Changing a minibinder against ribonuclease VapC

The target is ribonuclease VapC from Chloroflexota.

Target sequence: MTTYMVDTHSLLWAFHKPGKLGKEARRAFEEAANGESRLLIPVMVLAELIFTIENKPVQADLEKILFAIQNSPNIDFVDFDYETALQLRNLTAIPEMHDRIIVAAAIEHEATLITFDKTIRESGLVDVVW

Starting binder sequence: SKEEQREEIEDLAFFLYLAGYSKRIVEKVAELGSVEEAREWGEEMKDSGELTKKERQDIKNLLYIVN

Predicted structure:
């Protein structure tokens, strides 16, 4: 069973503007919704989502998205812990801190990352879909 | 426009799908032509005697989302 992980943009688009998802990203979300795969959300991604939506007061409804996530049986959260933080030292190909944390979590959980990010895709550090 | 309305209803259906809504409700919403039609359908269904307990809750949640 495939394990997928999201970055902040893919999570936002899935719940707000799914027409903007790439073909394989959309398929990954559909597989998770069907129970054919797991979808992991790093808690830091949830924090970033909250901050991102607070600057868009009417376009994406944070409370509706949180409600949907909380009620989805196929979505699990993963923490950013001490051991993951130490792994950041090994991922210098990813210079942006939040992206590096997401990539570290994806490696730890053997997850395919749903992302459009060019730096992550080009790093070759994790499998990606979009 | 009709194209924009179709996109919005498809986005809504996908949202409901990810959120674990009952298959019957997701499929019905996907058949509709607009979010307004989904709102109208949800209002008609909320007092229906033929919904399961989960479906009844899903309809209430749908109406929260589209209102």
């Amino acid at each position: 069973m495939t394990t997928y992980m999201v970055d902040t943009h893919s999570l936002l688009w899935a719940f707000h503007k799914p027409g903007k998802l790439g073909k394989e990203a959309r398929r990954a979300f559909e597989e998770a919704a069907n129970g054919e795969s797991r979808l992991l959300i790093p808690v830091m991604v949830l924090a970033e989502l909250i901050f991102t939506i607070e600057n868009k007061p009417v376009q994406a409804d944070l409370e509706k998205i949180l409600f949907a996530i909380q009620n989805s049986p196929n979505i699990d959260f993963v923490d950013f812990d001490y051991e993951t933080a130490l792994q950041l030292r090994n991922l210098t190909a990813i210079p942006e801190m939040h992206d590096r944390i997401i990539v570290a979590a994806a490696i730890e959980h053997e997850a395919t990352l749903i992302t459009f990010d060019k730096t992550i895709r080009e790093s070759g550090l994790v499998d990606v879909v979009w | 426009s009709k194209e924009e309305q179709r996109e919005e209803i498809e986005d809504l259906a996908f949202f409901l799908y990810l959120a674990g809504y009952s298959k019957r409700i997701v499929e019905k919403v996907a058949e509709l032509g607009s979010v307004e039609e989904a709102r109208e359908w949800g209002e008609e269904m909320k007092d229906s005697g033929e919904l399961t307990k989960k479906e009844r809750q899903d309809i209430k949640n749908l109406l929260y989302i589209v209102n």

All structures and binding outcomes here are computed predictions, not measurements.

What happens with I59V, in the binder's fourth helix? Predicted affinity holds about level. Neither Ile59 nor the shorter valine keeps steady contact with the target, so the lost methyl group probably matters little there. The starting design remains the running best.

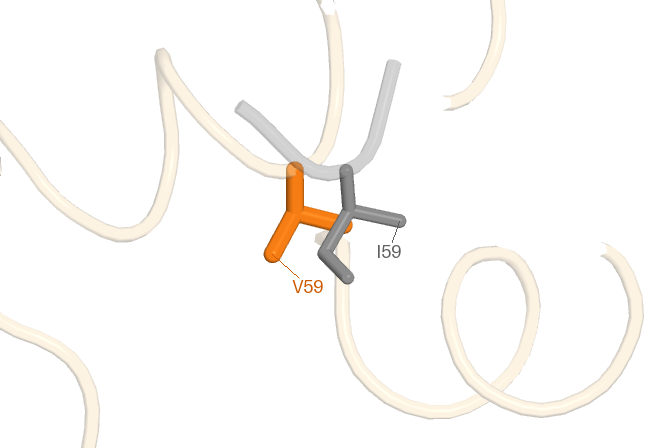
I59V, with the old side chain gray and the new one orange; target residues, blue in these close-ups, are too distant to appear here. Dashes in these pictures mark polar contacts in a single prediction; only those that persist from model to model count as bonds in the text.

How does the binder fare with K2E and D11N, both in its first helix? Predicted affinity falls, and both are dropped. Lys2 has no steady contact, whereas Asp11 rests against the target's Pro18. The variant cannot be placed reliably on the target. Losing the charge at position 11 is the likelier cause, but the pair cannot be separated.

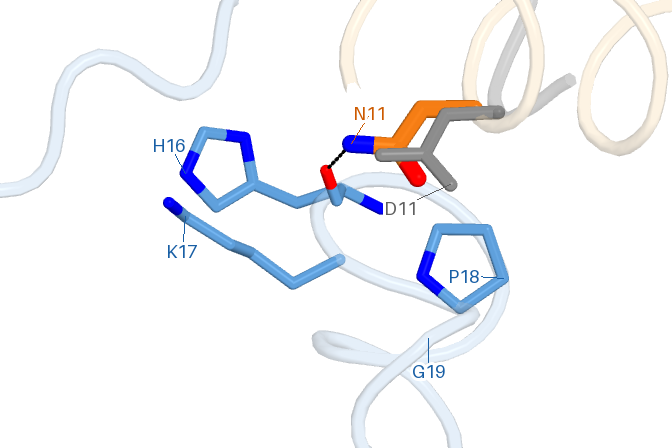
D11N beside the target's His16, Lys17, Pro18 and Gly19.

And Q5E, in the same helix? Predicted affinity hardly moves, and the change is not kept. Neither glutamine nor glutamate engages the target here, so the added charge appears to have no partner across the interface.

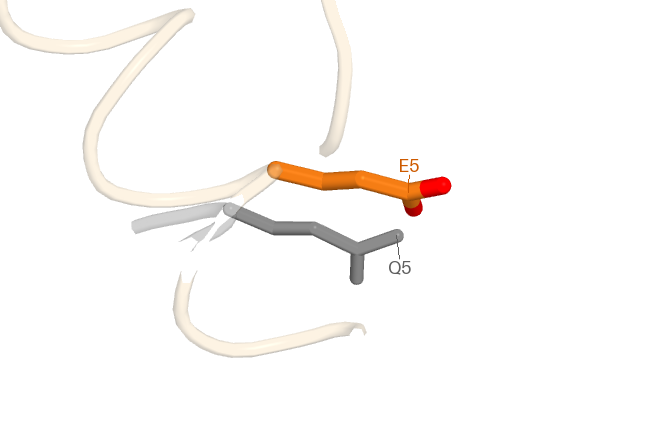
Q5E, with no target residue near enough to draw.

What does F14K do, further along the first helix? It makes predicted affinity fall. The binder's Phe14 lies against the target's Pro18, Leu21, Arg26 and Glu30, and with lysine no dependable complex emerges. Even charged residues such as arginine and glutamate have nonpolar stems, and a flat ring probably covers this surface better than a flexible, charged chain. Phe14 stays.

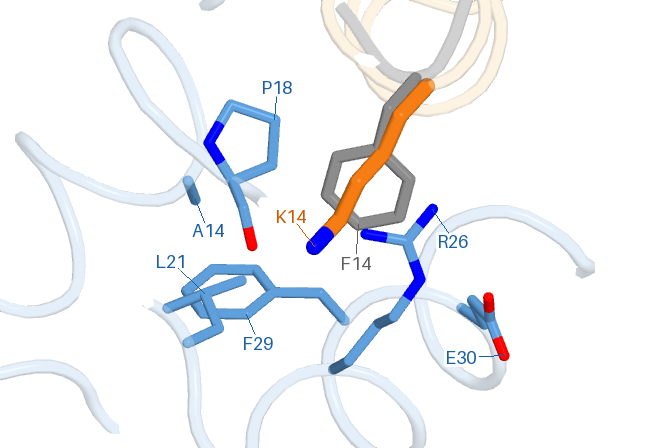
F14K laid onto the earlier pose, among the target's Ala14, Pro18, Leu21, Arg26, Phe29 and Glu30.

What about L18Y, a helical turn later? Predicted affinity falls. The binder's Leu18 nestles against the target's Ala14, Phe15 and Phe29, and its backbone hydrogen-bonds to Ser72. Tyrosine leaves the binding position uncertain, perhaps because its rigid ring is too large for this hydrophobic site. Leucine is retained.

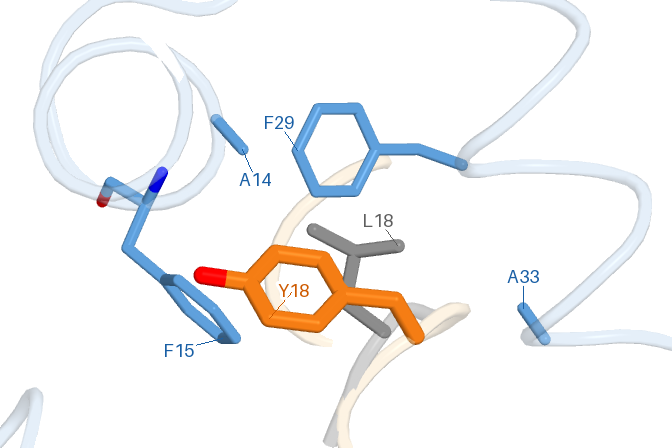
L18Y overlaid on the earlier pose, near the target's Ala14, Phe15, Phe29 and Ala33.

Where does F15E, also in the first helix, take the design? To a fall in predicted affinity, so it is set aside. The binder's Phe15 packs against the target's own Phe15, along with Lys64, Ile65 and Ala68. The glutamate variant finds no convincing arrangement. Burying a carboxylate costs it its water, and this largely nonpolar patch probably offers little in return.

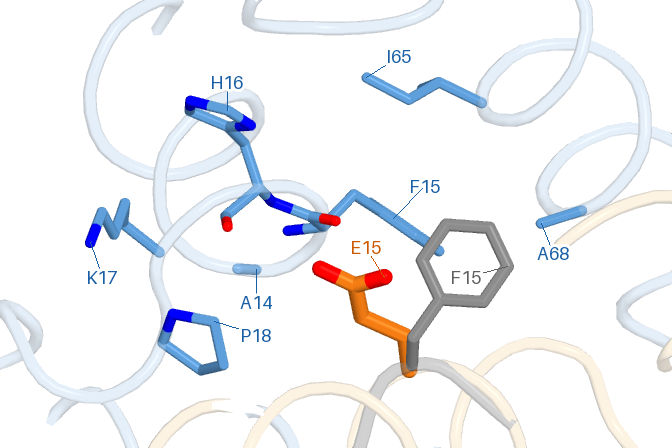
F15E laid onto the earlier pose, near the target's Phe15, Pro18, Ile65 and Ala68.

How about L18W? Predicted affinity falls here too, and Leu18 stays. Its fit against the target's Ala14, Phe15 and Phe29 gives way to an uncertain complex. Tryptophan is strongly hydrophobic, so taken with tyrosine it suggests that the trouble is size and shape.

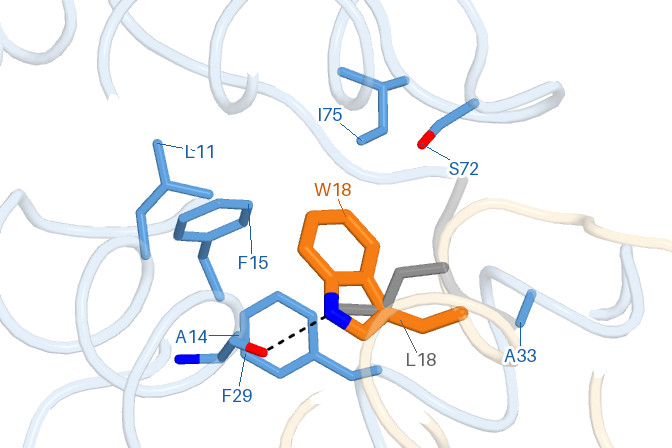
L18W with the target's Leu11, Ala14, Phe15, Phe29, Ala33, Ser72 and Ile75.

What comes of pairing F14R with A19I? The pair brings a fall in predicted affinity and is discarded. The binder's Phe14 covers the patch around the target's Pro18 and Leu21, while its Ala19 meets the target's Ala68. No trustworthy placement shows the new contacts. Arginine may fare as lysine did, or isoleucine may crowd a close approach, or both.

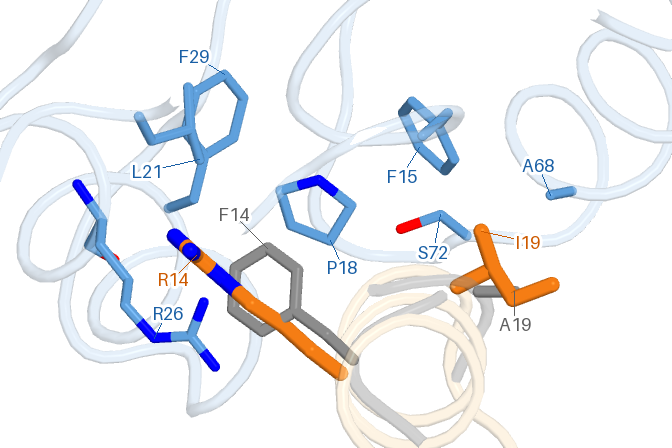
F14R and A19I overlaid on the earlier pose, near the target's Phe15, Pro18, Leu21, Arg26 and Ala68.

What follows from I65R, near the end of the fourth helix? Predicted affinity falls, and isoleucine stays. The binder's Ile65 hydrogen-bonds through its backbone to the target's Lys64. Arginine could in principle do the same, yet the variant has no well-defined binding position. A positive charge near that lysine may be unwelcome, or the helix may pack differently.

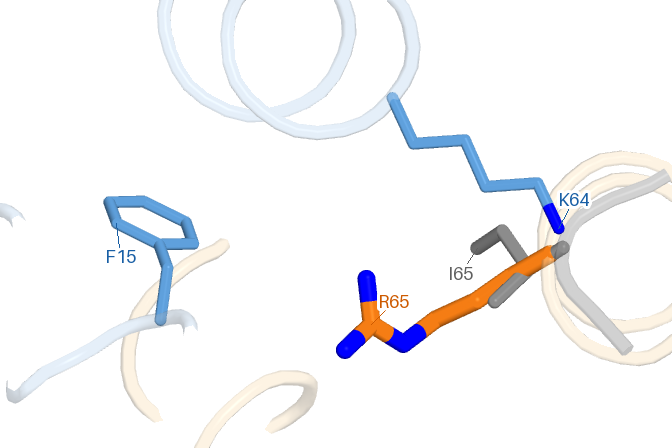
I65R with the target's Phe15 and Lys64.

Suppose D11F and F15E are made together? Predicted affinity falls, and neither is kept. The changes replace the binder residues that meet the target's Pro18 and its patch around Phe15 and Ala68, and the resulting complex is unreliable. Since F15E is harmful alone, this says little about phenylalanine at position 11, beyond its not rescuing the design.

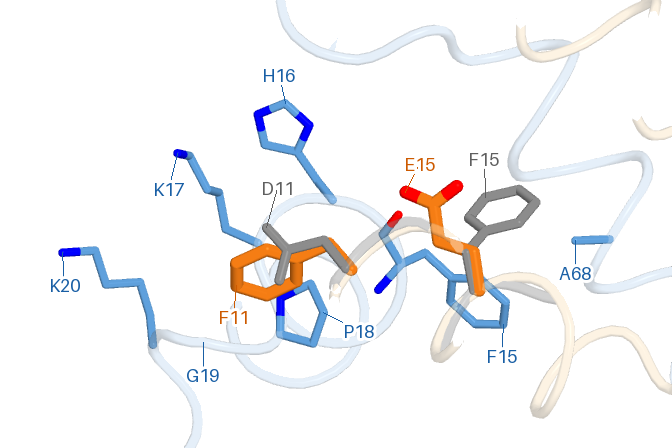
F15E and D11F laid onto the earlier pose, near the target's Phe15, Lys17, Pro18 and Ala68.

What do Y17L, in the first helix, and G33K, in a loop, do together? Predicted affinity rises sharply, and this becomes the running best. The binder's Tyr17 packed against the target's Glu30 and Ala33 and hydrogen-bonded to Asn34; leucine keeps only Ala33. Binder position 33 has no steady contact as glycine or lysine. Lost contacts do not explain a gain. Leucine might sit more comfortably, or lysine might steady the binder's fold, but neither can be credited alone.

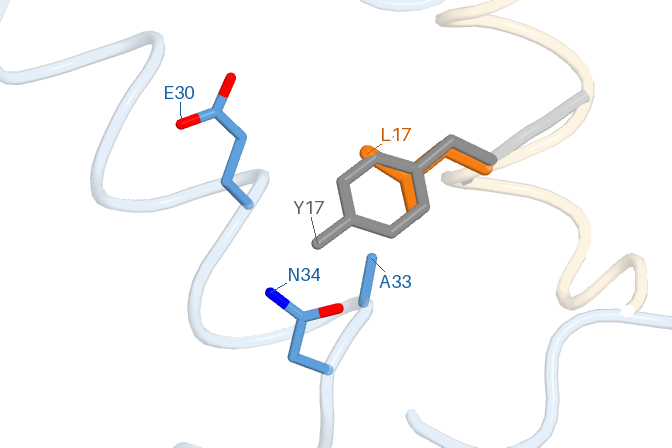
Y17L beside the target's Glu30, Ala33 and Asn34.

On that background, what is the effect of Y21F, in a binder loop? There is a large rise in predicted affinity, and the change joins the running best. Tyr21 only grazes the target's Phe67, and phenylalanine makes no lasting contact, so the contacts offer no explanation. Removing the hydroxyl may help the binder's own packing.

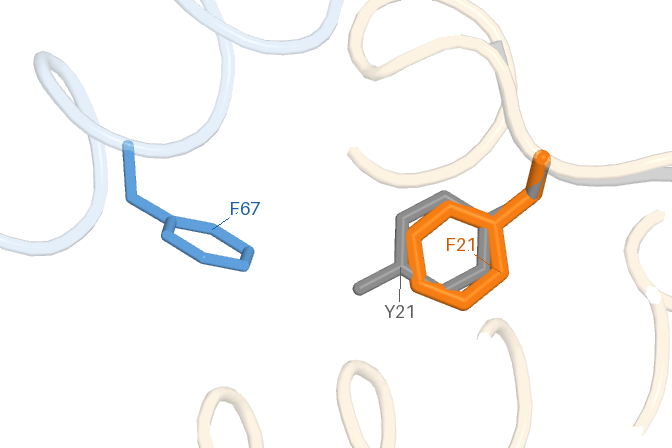
Y21F near the target's Phe67.

How does D11L compare with the running best? Its predicted affinity falls, so Asp11 stays. Leucine keeps aspartate's contact with the target's Pro18 and adds His16, which shows that touching more need not help. Every replacement tried here removes a negative charge, which may be useful near the target's Lys17.

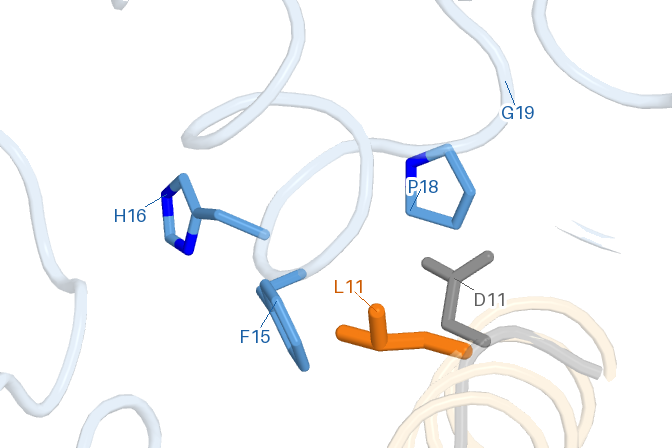
D11L with the target's Phe15, His16, Pro18 and Gly19.

What about K2E with K28L, in the first and second helices? Predicted affinity is essentially unchanged, and neither is adopted. Neither position holds onto the target before or after. K2E looks tolerable in this setting, which adds to the suspicion that D11N caused the earlier fall.

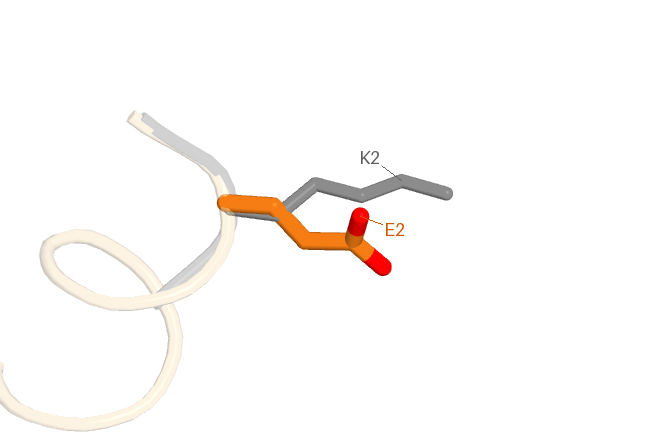
K2E, with no target residue within drawing distance.

And F15M? Predicted affinity stays about the same, and the running best keeps phenylalanine. Methionine still touches the target's Phe15 and Ala68 but loses Lys64 and Ile65. Elsewhere, the binder's Asp11 gains a salt bridge to the target's Lys17, its Ile65 packs against Phe67, and its Asn67 makes a backbone hydrogen bond to Lys64. These may offset the losses. Set beside glutamate, methionine suggests that position 15 needs nonpolar bulk more than a ring.

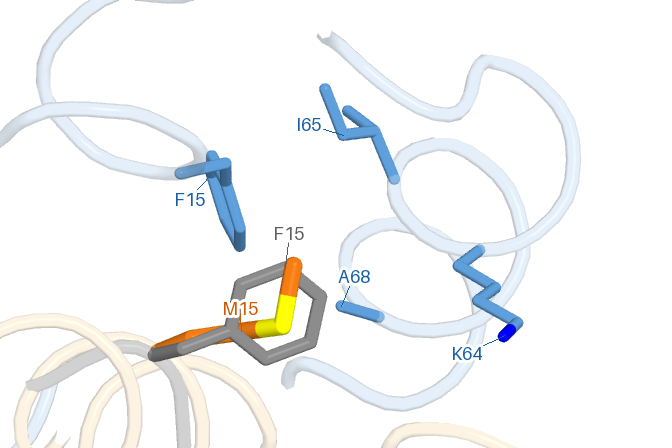
F15M among the target's Phe15, Lys64, Ile65 and Ala68.

What does F14N bring? A fall in predicted affinity, and it is not kept. In the running best, Phe14 spans the target's Ala14, Pro18, Leu21, Arg26 and Glu30. Asparagine keeps Pro18 and hydrogen-bonds to the backbone of Ala14, but loses the rest. The new bond apparently cannot replace the ring's broad coverage.

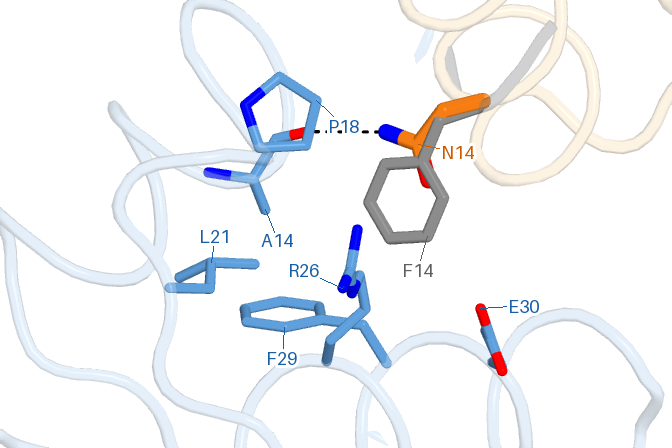
F14N with the target's Ala14, Pro18, Leu21, Arg26, Phe29 and Glu30.

What if F14V is combined with L18W? Predicted affinity falls steeply, and both are dropped. The binder's Phe14 and Leu18 cover adjoining surfaces around the target's Ala14, and with both replaced no credible complex is found. Valine may cover too little while tryptophan crowds its site, though valine's share is not isolated.

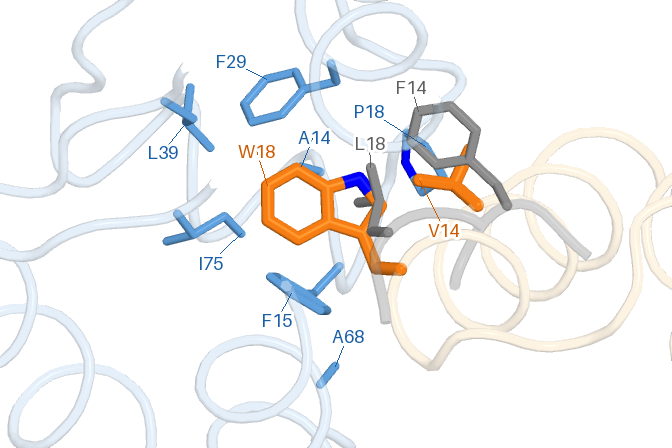
L18W and F14V near the target's Ala14, Phe15, Pro18, Phe29 and Ala68.

The best design overall carries Y17L, G33K and Y21F, with a confidently modelled interface and predicted affinity far above the start.

Final binder sequence: SKEEQREEIEDLAFFLLLAGFSKRIVEKVAELKSVEEAREWGEEMKDSGELTKKERQDIKNLLYIVN

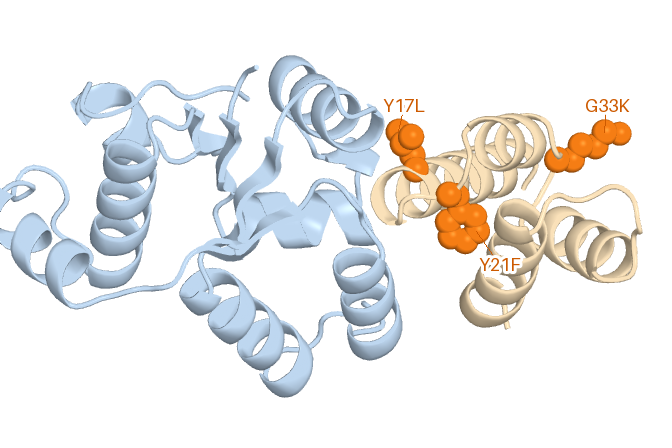
The final complex, with the target pale blue, the binder pale orange and the side chains that differ from the start as orange spheres.

So what does this target want? The predictions favor a nonpolar face on the binder's first helix: a broad ring at 14 over the target's Pro18 and Leu21, phenylalanine or methionine at 15 against the target's Phe15 and Ala68, and leucine at 18 against Ala14, Phe15 and Phe29. They favor keeping aspartate at 11, and give no reason to enlarge Ala19. In the fourth helix, Asn61, Tyr64 and Ile65 meet the target around Lys64 and Phe67, though only position 65 was varied.

They also favor Leu17 with Lys33, and Phe21, for reasons the contacts leave open. They argue against lysine or asparagine at 14, glutamate at 15, bulky rings at 18, leucine at 11 and arginine at 65.